# Designing a minibinder against a Chloroflexota cold shock domain protein

The target was a cold shock domain-containing protein from Chloroflexota, possibly just one domain of the full protein. The binder was a helical miniprotein of 94 residues.

Target sequence: MKTAVSSTTDTAEKDLSFTPPATIQIDPQTGKYLGRMKWFNSRKGYGFIMRGGGEEIFFHKSNTLVDPEQLQEGQWVLYDVEETNKGPEATDVEPYEGDTSLLE

Starting binder: GATEEDIRELVRFFRSLSPEQRQALLFQFPRARRKVELLQKLSGEEREAYAERLERFKRREGPSELIIRLAASDRYEEAVRAVERALRELEAAQ

Structure prediction before any mutation:
Amino acid sequence: MKTAVSSTTDTAEKDLSFTPPATIQIDPQTGKYLGRMKWFNSRKGYGFIMRGGGEEIFFHKSNTLVDPEQLQEGQWVLYDVEETNKGPEATDVEPYEGDTSLLE
Amino acid sequence: GATEEDIRELVRFFRSLSPEQRQALLFQFPRARRKVELLQKLSGEEREAYAERLERFKRREGPSELIIRLAASDRYEEAVRAVERALRELEAAQ
Repeated sequence: MKTAVSSTTDTAEKDLSFTPPATIQIDPQTGKYLGRMKWFNSRKGYGFIMRGGGEEIFFHKSNTLVDPEQLQEGQWVLYDVEETNKGPEATDVEPYEGDTSLLE
Repeated sequence: GATEEDIRELVRFFRSLSPEQRQALLFQFPRARRKVELLQKLSGEEREAYAERLERFKRREGPSELIIRLAASDRYEEAVRAVERALRELEAAQ
């Protein structure tokens, strides 16, 4: 499609460079949730993961198992969820190394 | 360490659960395993910080000390196979 549609007045832009997960999925081998990296901001030290079903989840760099700068936009990741006073937060974030062709 | 009796106790506990609770345990057990593995590789301040996350996991999801002990042991895969076998037996009894 014409990504140049930026010439429109559509301010509710939802375009991602990747297809977000359709549903919230769990990897049976690890028991962890699957998601796709939305973005990570190194200056702020945090980012978001697209969970599925239109949901996003916050993560701080201190809760990753790898250097979060190595996590690319749209990359599949595994994570746990902890409930906090400010809502759910992703923890133990790591790259998913399995076959992504089976994921929705 | 973990013993054969620990595995039998886990299986008895698993069988006592509802189907929904059994599914939750099947995901909780490998998550516990990964957390224990990471803790064992960490040292100093990082280990202390991660130990706090393991304690929060225990409070939130409530894995028994039995689950944690088996997750930390060389019998983990044996325990997983035993729980999976128990599940198949329960489903076959339907």

The site on the target combined a loop running from Ile26 to Lys32, a second loop carrying Ser62, Asn63 and Leu65, and an acidic surface that included Asp80, Glu82, Asp92 and Glu94. The binder faced it with its second and third helices.

All structures and binding outcomes here were computed by a predictive model, not measured. Each candidate was built on and compared with the best design up to that point, called the parent sequence.

## Candidate 1: R53S

Consider R53S, which sharply worsened predicted binding. On the binder's third helix, Arg53 had formed a salt bridge with target Asp92 and hydrogen bonds to Asn63 and the Ser62 backbone. Serine is short and uncharged, so it probably could not link those groups. The variant could not be placed reliably on the target, and the starting design remained the parent.

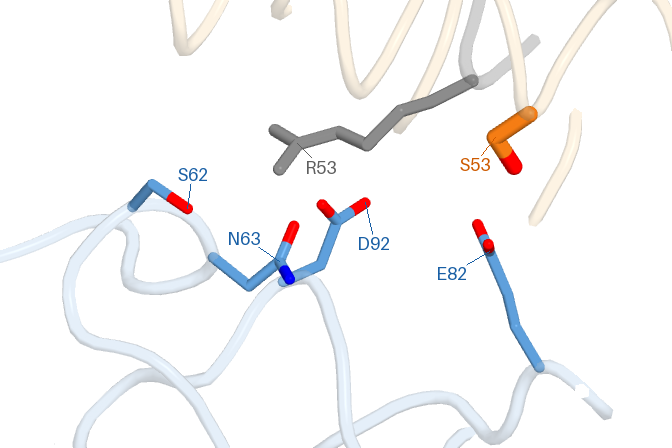
R53S laid onto the parent's pose near target Ser62, Asn63 and Asp92, with the old side chain gray, the new one orange and target residues blue. Each close-up shows one of several predicted models, with close polar atoms joined by dashes; some don't hold up in repeat predictions, and the text doesn't count them.

## Candidate 2: P30Y

Where P30Y was made, predicted affinity climbed. Pro30, on the binder's second helix, had rested against target Thr30, whereas tyrosine brushed the loop from Pro28 through Gly31. Such light contacts explain little by themselves, though a broader side chain and the removal of a proline from a helix may both have helped. The mutation was carried forward.

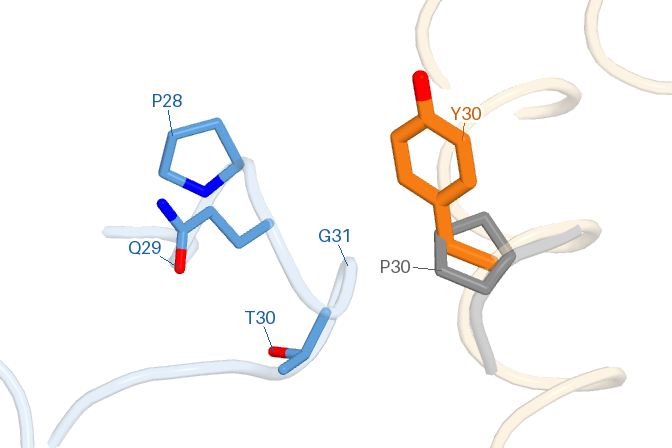
P30Y beside target Pro28, Gln29, Thr30 and Gly31.

## Candidate 3: R53Q and R60K

For R53Q with R60K, the predicted verdict was strongly unfavorable. Binder Arg53 had bonded to target Asn63 and Asp92, while Arg60, farther along the third helix, only grazed Val81. No dependable binding pose emerged. Given the serine result, losing Arg53 was the likelier cause, but the pairing left that unproven. Neither mutation was kept.

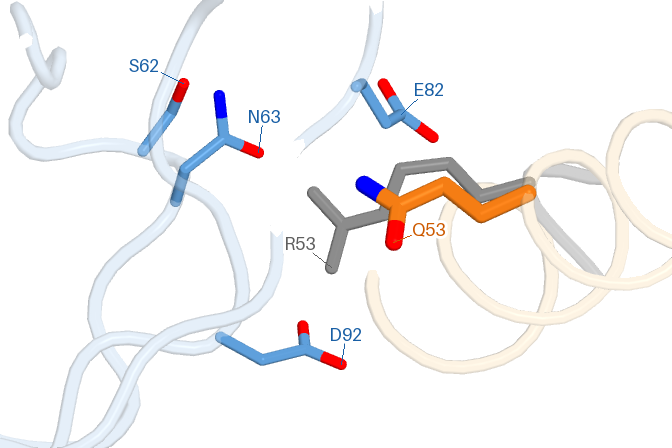
R53Q laid onto the parent's pose near target Ser62, Asn63, Glu82 and Asp92.

## Candidate 4: G1Q and R60Q

Together, G1Q and R60Q improved modelled engagement of the target. The binder's first residue made no lasting contact as either glycine or glutamine. At position 60, arginine's glancing touch on target Val81 gave way to a glutamine that lay against Glu82 and Glu83 and hydrogen-bonded to the Glu83 backbone.

Binder Arg56 also regained a salt bridge with target Glu82, seen in the starting design, while binder Arg31 lost a backbone hydrogen bond to target Thr30. The new contacts suggested that Gln60 helped, although neither mutation was tested alone. Both entered the parent sequence.

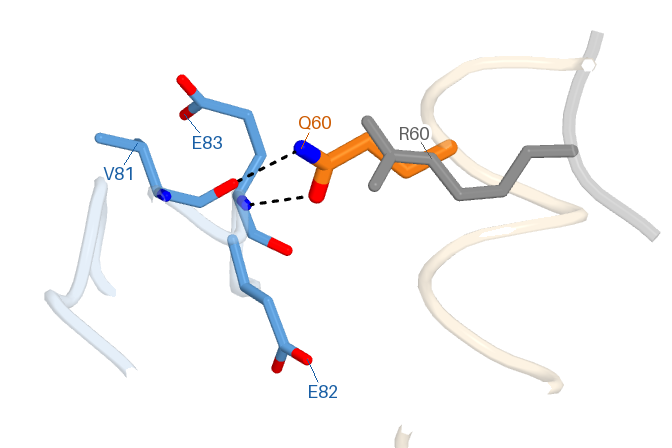
R60Q beside target Val81, Glu82 and Glu83.

## Candidate 5: R56H

Introducing R56H brought a steep decline in predicted binding. Arg56, on the binder's third helix, had lain against target Glu82 and paired with its charge. Histidine, shorter and mostly neutral at physiological pH, held no consistent contact, suggesting that this position needed reach and positive charge. The parent kept its arginine.

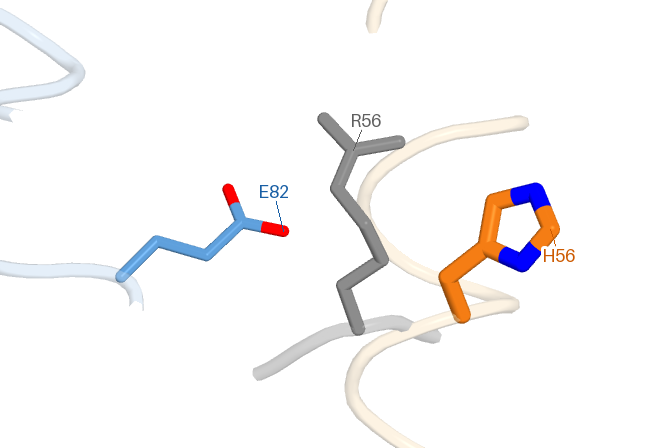
R56H near target Glu82.

## Candidate 6: R31Y and R34Q

The variant with R31Y and R34Q showed much poorer predicted binding. On the binder's second helix, Arg31 had nestled against target Gly31 and Lys32 and hydrogen-bonded to the Gly31 backbone. Binder Arg34 had formed a salt bridge with Glu94, despite the nearby positive charge of Lys32. With both arginines gone, the pose was uncertain and the blame could not be divided. The pair was dropped.

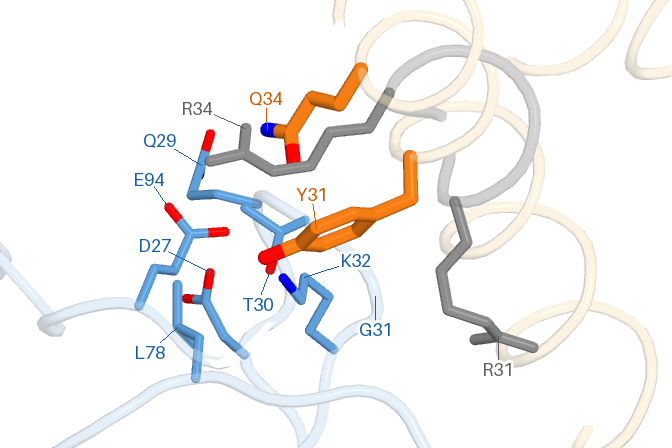
R31Y and R34Q laid onto the parent's pose near target Thr30, Gly31, Lys32 and Glu94.

## Candidate 7: R31H

Next came R31H, which greatly weakened predicted binding and was discarded. Binder Arg31 had run along target Gly31 and Lys32, donating a hydrogen bond to the backbone. Histidine can donate hydrogen bonds too, but its compact ring probably could not reproduce that geometry. This single change was enough to leave the binder's placement unresolved.

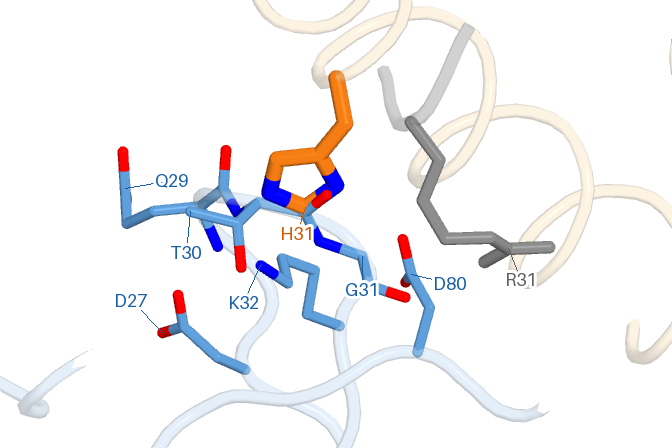
R31H laid onto the parent's pose near target Thr30, Gly31, Lys32 and Asp80.

## Candidate 8: R34V and L38M

With R34V and L38M in place, predicted affinity fell a long way. Valine removed the charge that binder Arg34 had offered target Glu94, and it is less suited to a helix. One turn along, methionine replaced the leucine that had made a hydrophobic contact with target Leu65. The model found no trustworthy pose, and either mutation could have contributed. The parent stayed as it was.

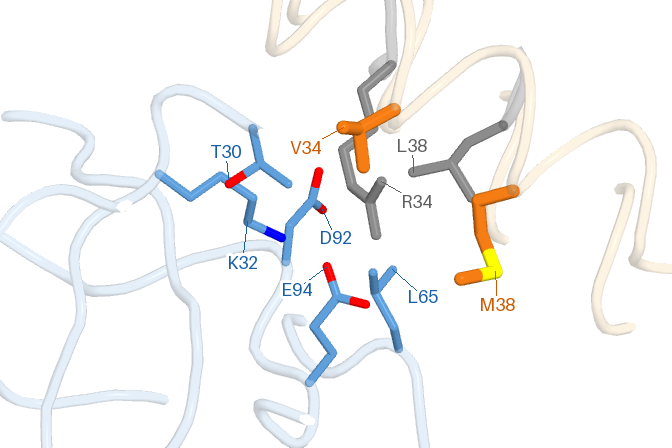
R34V and L38M near target Lys32, Leu65, Asp92 and Glu94.

## Candidate 9: F27M

The computed verdict on F27M was heavily unfavorable. On the binder's second helix, methionine touched the same target residues as phenylalanine had: Ile26, Pro28 and Gly31. Elsewhere, binder Gln60 lost contact with target Glu82. These contacts hardly explained so large a drop, but a flat, rigid ring may have fitted the loop better than a flexible chain. Phe27 stayed.

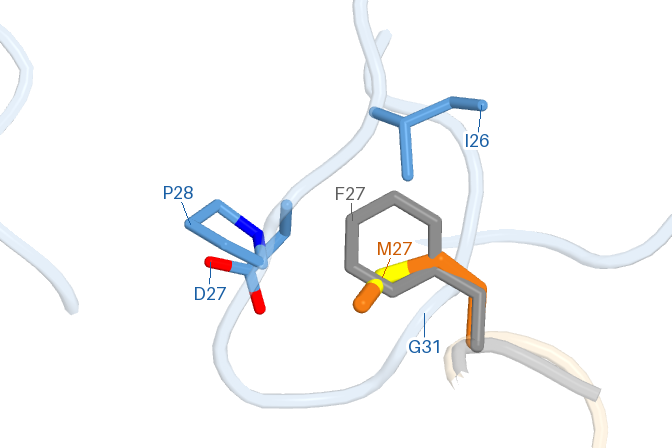
F27M beside target Ile26, Asp27, Pro28 and Gly31.

## Candidate 10: Y50F

Y50F left modelled engagement far below that of the parent. Tyr50, on the binder's third helix, had leaned on target Asp92 and hydrogen-bonded to it. Phenylalanine still touched Asp92 and added contact with Leu65, but lacked the hydroxyl for that bond.

Binder Arg53 gained a hydrogen bond to the target's Ser62 backbone, and binder Arg34 no longer sat close to the like charge of target Lys32. Neither made up the loss, which suggested that the hydroxyl mattered. Tyr50 was retained.

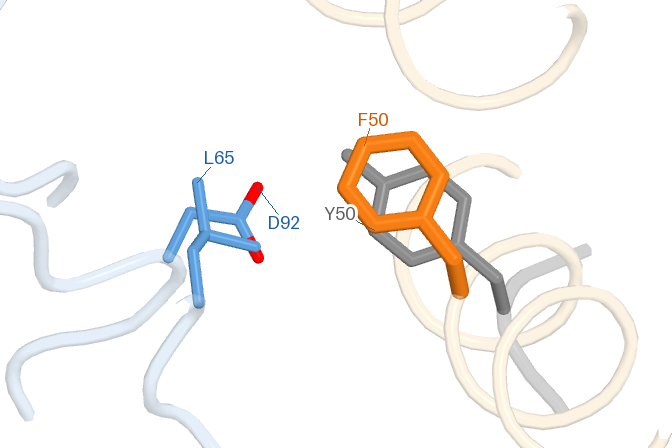
Y50F beside target Leu65 and Asp92.

## Candidate 11: L54F

Making L54F gave an improvement in predicted binding. Neither leucine nor phenylalanine kept in touch with the target from this spot on the binder's third helix. Elsewhere, binder Tyr30 settled against target Gln29 and binder Arg53 gained a hydrogen bond to the Ser62 backbone, while binder Gln60 lost contact with Glu82. The larger ring may have acted indirectly, by adjusting how the helices sat. This candidate became the parent sequence.

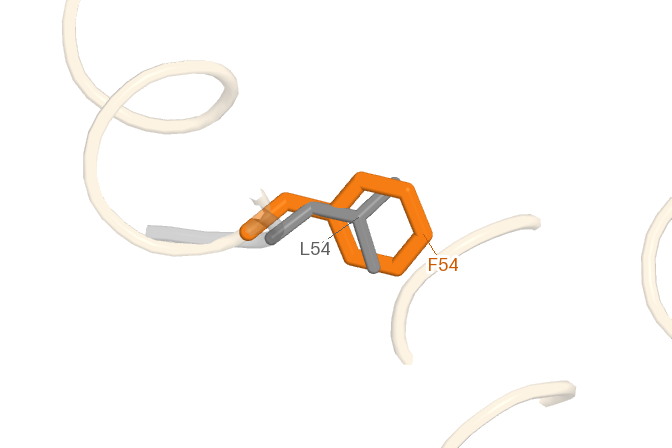
L54F, with no target residue close enough to be drawn.

## Candidate 12: R34N and R56I

The variant carrying R34N and R56I was predicted to bind much more poorly. Binder Arg34 had touched target Thr30 and paired with Glu94, whereas asparagine merely skimmed Lys32. Binder Ile56 kept arginine's contact with target Glu82 but could not form its salt bridge. Losing charge partners on an acidic surface was a plausible cause, though each mutation's share was unknown. Both were rejected.

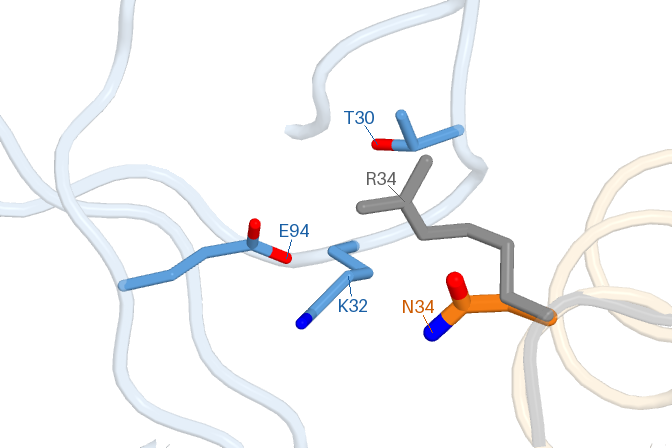
R34N near target Thr30, Lys32 and Glu94.

## Candidate 13: R31K and R53Q

Take R31K with R53Q, which severely worsened predicted binding. In this parent, binder Arg31 held the target's Gly31 loop and formed a salt bridge with Asp80, while binder Arg53 linked Ser62, Asn63 and Asp92. The variant had no credible pose and was set aside. Lysine preserved the charge at position 31, but the simultaneous loss of Arg53 hid whether it could stand in for arginine.

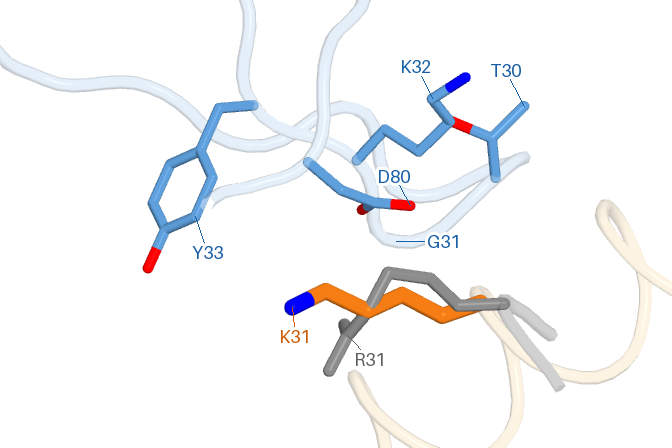
R31K near target Gly31, Lys32, Tyr33 and Asp80.

## Candidate 14: F27R

When F27R was made, predicted affinity dropped steeply. The binder's new arginine still touched target Ile26 and Gly31, reached Tyr33 and hydrogen-bonded to the Gly31 backbone, but gave up Pro28. Meanwhile, binder Arg31 lost its own bond to that backbone and its contact with Lys32. The arginines may have competed and, as with methionine, the aromatic ring was probably missed. The parent was unchanged.

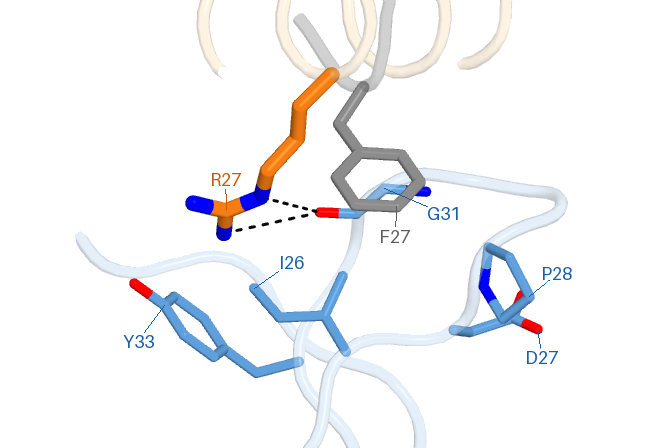
F27R beside target Ile26, Pro28, Gly31 and Tyr33.

## Candidate 15: R31Q

Turning to R31Q, the predicted result was decidedly unfavorable. Glutamine can hydrogen-bond, but it is shorter than arginine and neutral. It probably could not both hold the target's Gly31 backbone and engage Asp80, as binder Arg31 had. The complex could not be modelled with confidence, and the mutation was not kept.

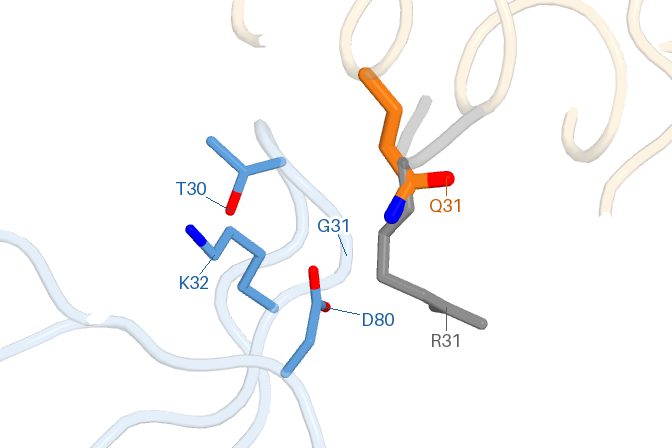
R31Q near target Thr30, Gly31, Lys32 and Asp80.

## Candidate 16: R31H

Tried again on the parent that now carried Phe54, R31H greatly reduced modelled engagement. The binder arginine it replaced had contacted target Gly31 and Lys32 and, this time, also paired with Asp80. Histidine again left the pose in doubt, consistent with a need for a long, charged side chain. Arg31 remained.

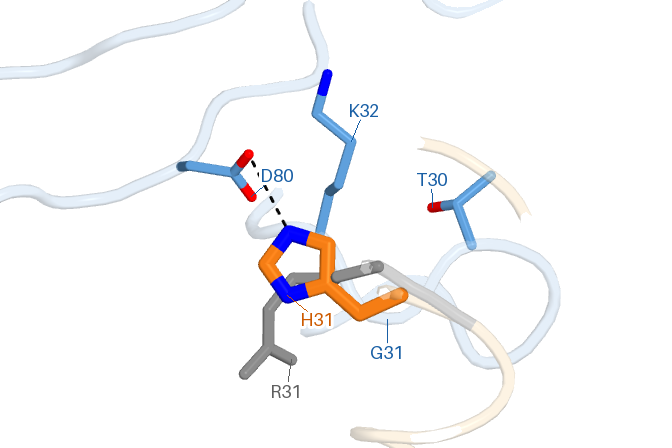
R31H near target Thr30, Gly31, Lys32 and Asp80.

## Candidate 17: R34P

Introducing R34P produced a large decline in predicted binding. The binder's proline touched target Gln29, Thr30 and Gly31, but the salt bridge to Glu94 was gone. Binder Arg31 picked up target Tyr33, while binder Phe27 lost Pro28 and Gly31 and binder Tyr30 lost Gln29. Proline may have distorted the second helix as well as removing the charge, so the salt bridge's contribution was not isolated. The mutation was discarded.

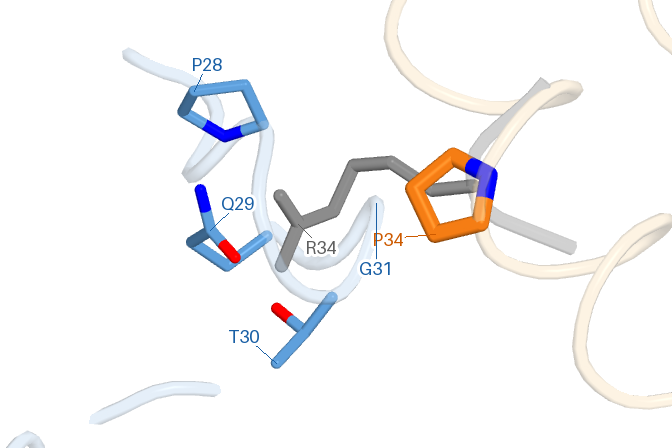
R34P near target Pro28, Gln29, Thr30 and Gly31, with the parent binder laid onto the new pose.

## The resulting design

The best design was candidate 11, which carried G1Q, P30Y, L54F and R60Q. It was predicted to bind far better than the starting design, with a confidently modelled interface.

Final binder: QATEEDIRELVRFFRSLSPEQRQALLFQFYRARRKVELLQKLSGEEREAYAERFERFKRQEGPSELIIRLAASDRYEEAVRAVERALRELEAAQ

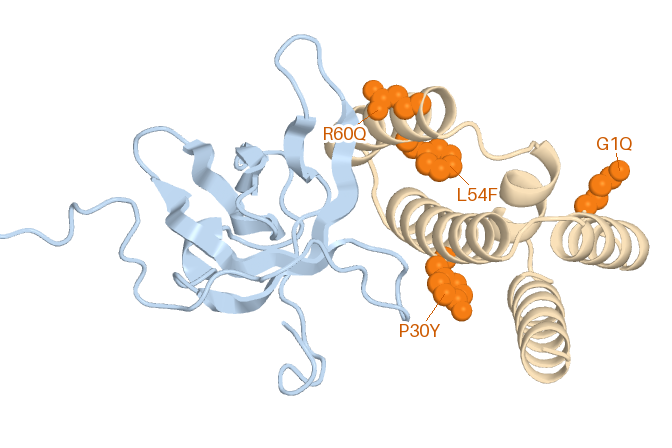
The final complex, with the target pale blue, the binder pale orange and side chains that differ from the start shown as orange spheres.

## What the predictions favored at this site

Along the target's Ile26 to Lys32 loop, the predictions favored aromatic binder residues: Phe27 against Ile26, Pro28 and Gly31, and Tyr30 against Gln29 and Thr30.

On the acidic surface, they favored long, positively charged side chains. Binder Arg31 joined the target's Gly31 backbone to Asp80, Arg53 joined Ser62 and Asn63 to Asp92, and Arg56 paired with Glu82. Binder Arg34 paired with target Glu94, though it was replaced on its own only by proline. Binder Tyr50 appeared to need its hydroxyl for target Asp92.

Other preferences were less certain. Binder Lys35 formed salt bridges with target Asp80 and Asp92 but was never varied, and binder Leu38, against target Leu65, was changed only in a pair. Neutral Gln60, also introduced in a pair, bonded to the target's Glu83 backbone. Phenylalanine was favored over leucine at binder position 54 without any steady contact of its own.

The predictions argued against shorter, neutral replacements for the arginines at binder positions 31, 34, 53 and 56, against proline at 34, and against removing the ring at 27 or the hydroxyl at 50. Positive charge was not favored everywhere, as F27R showed: it paid off where it had a suitable partner and left neighboring contacts intact.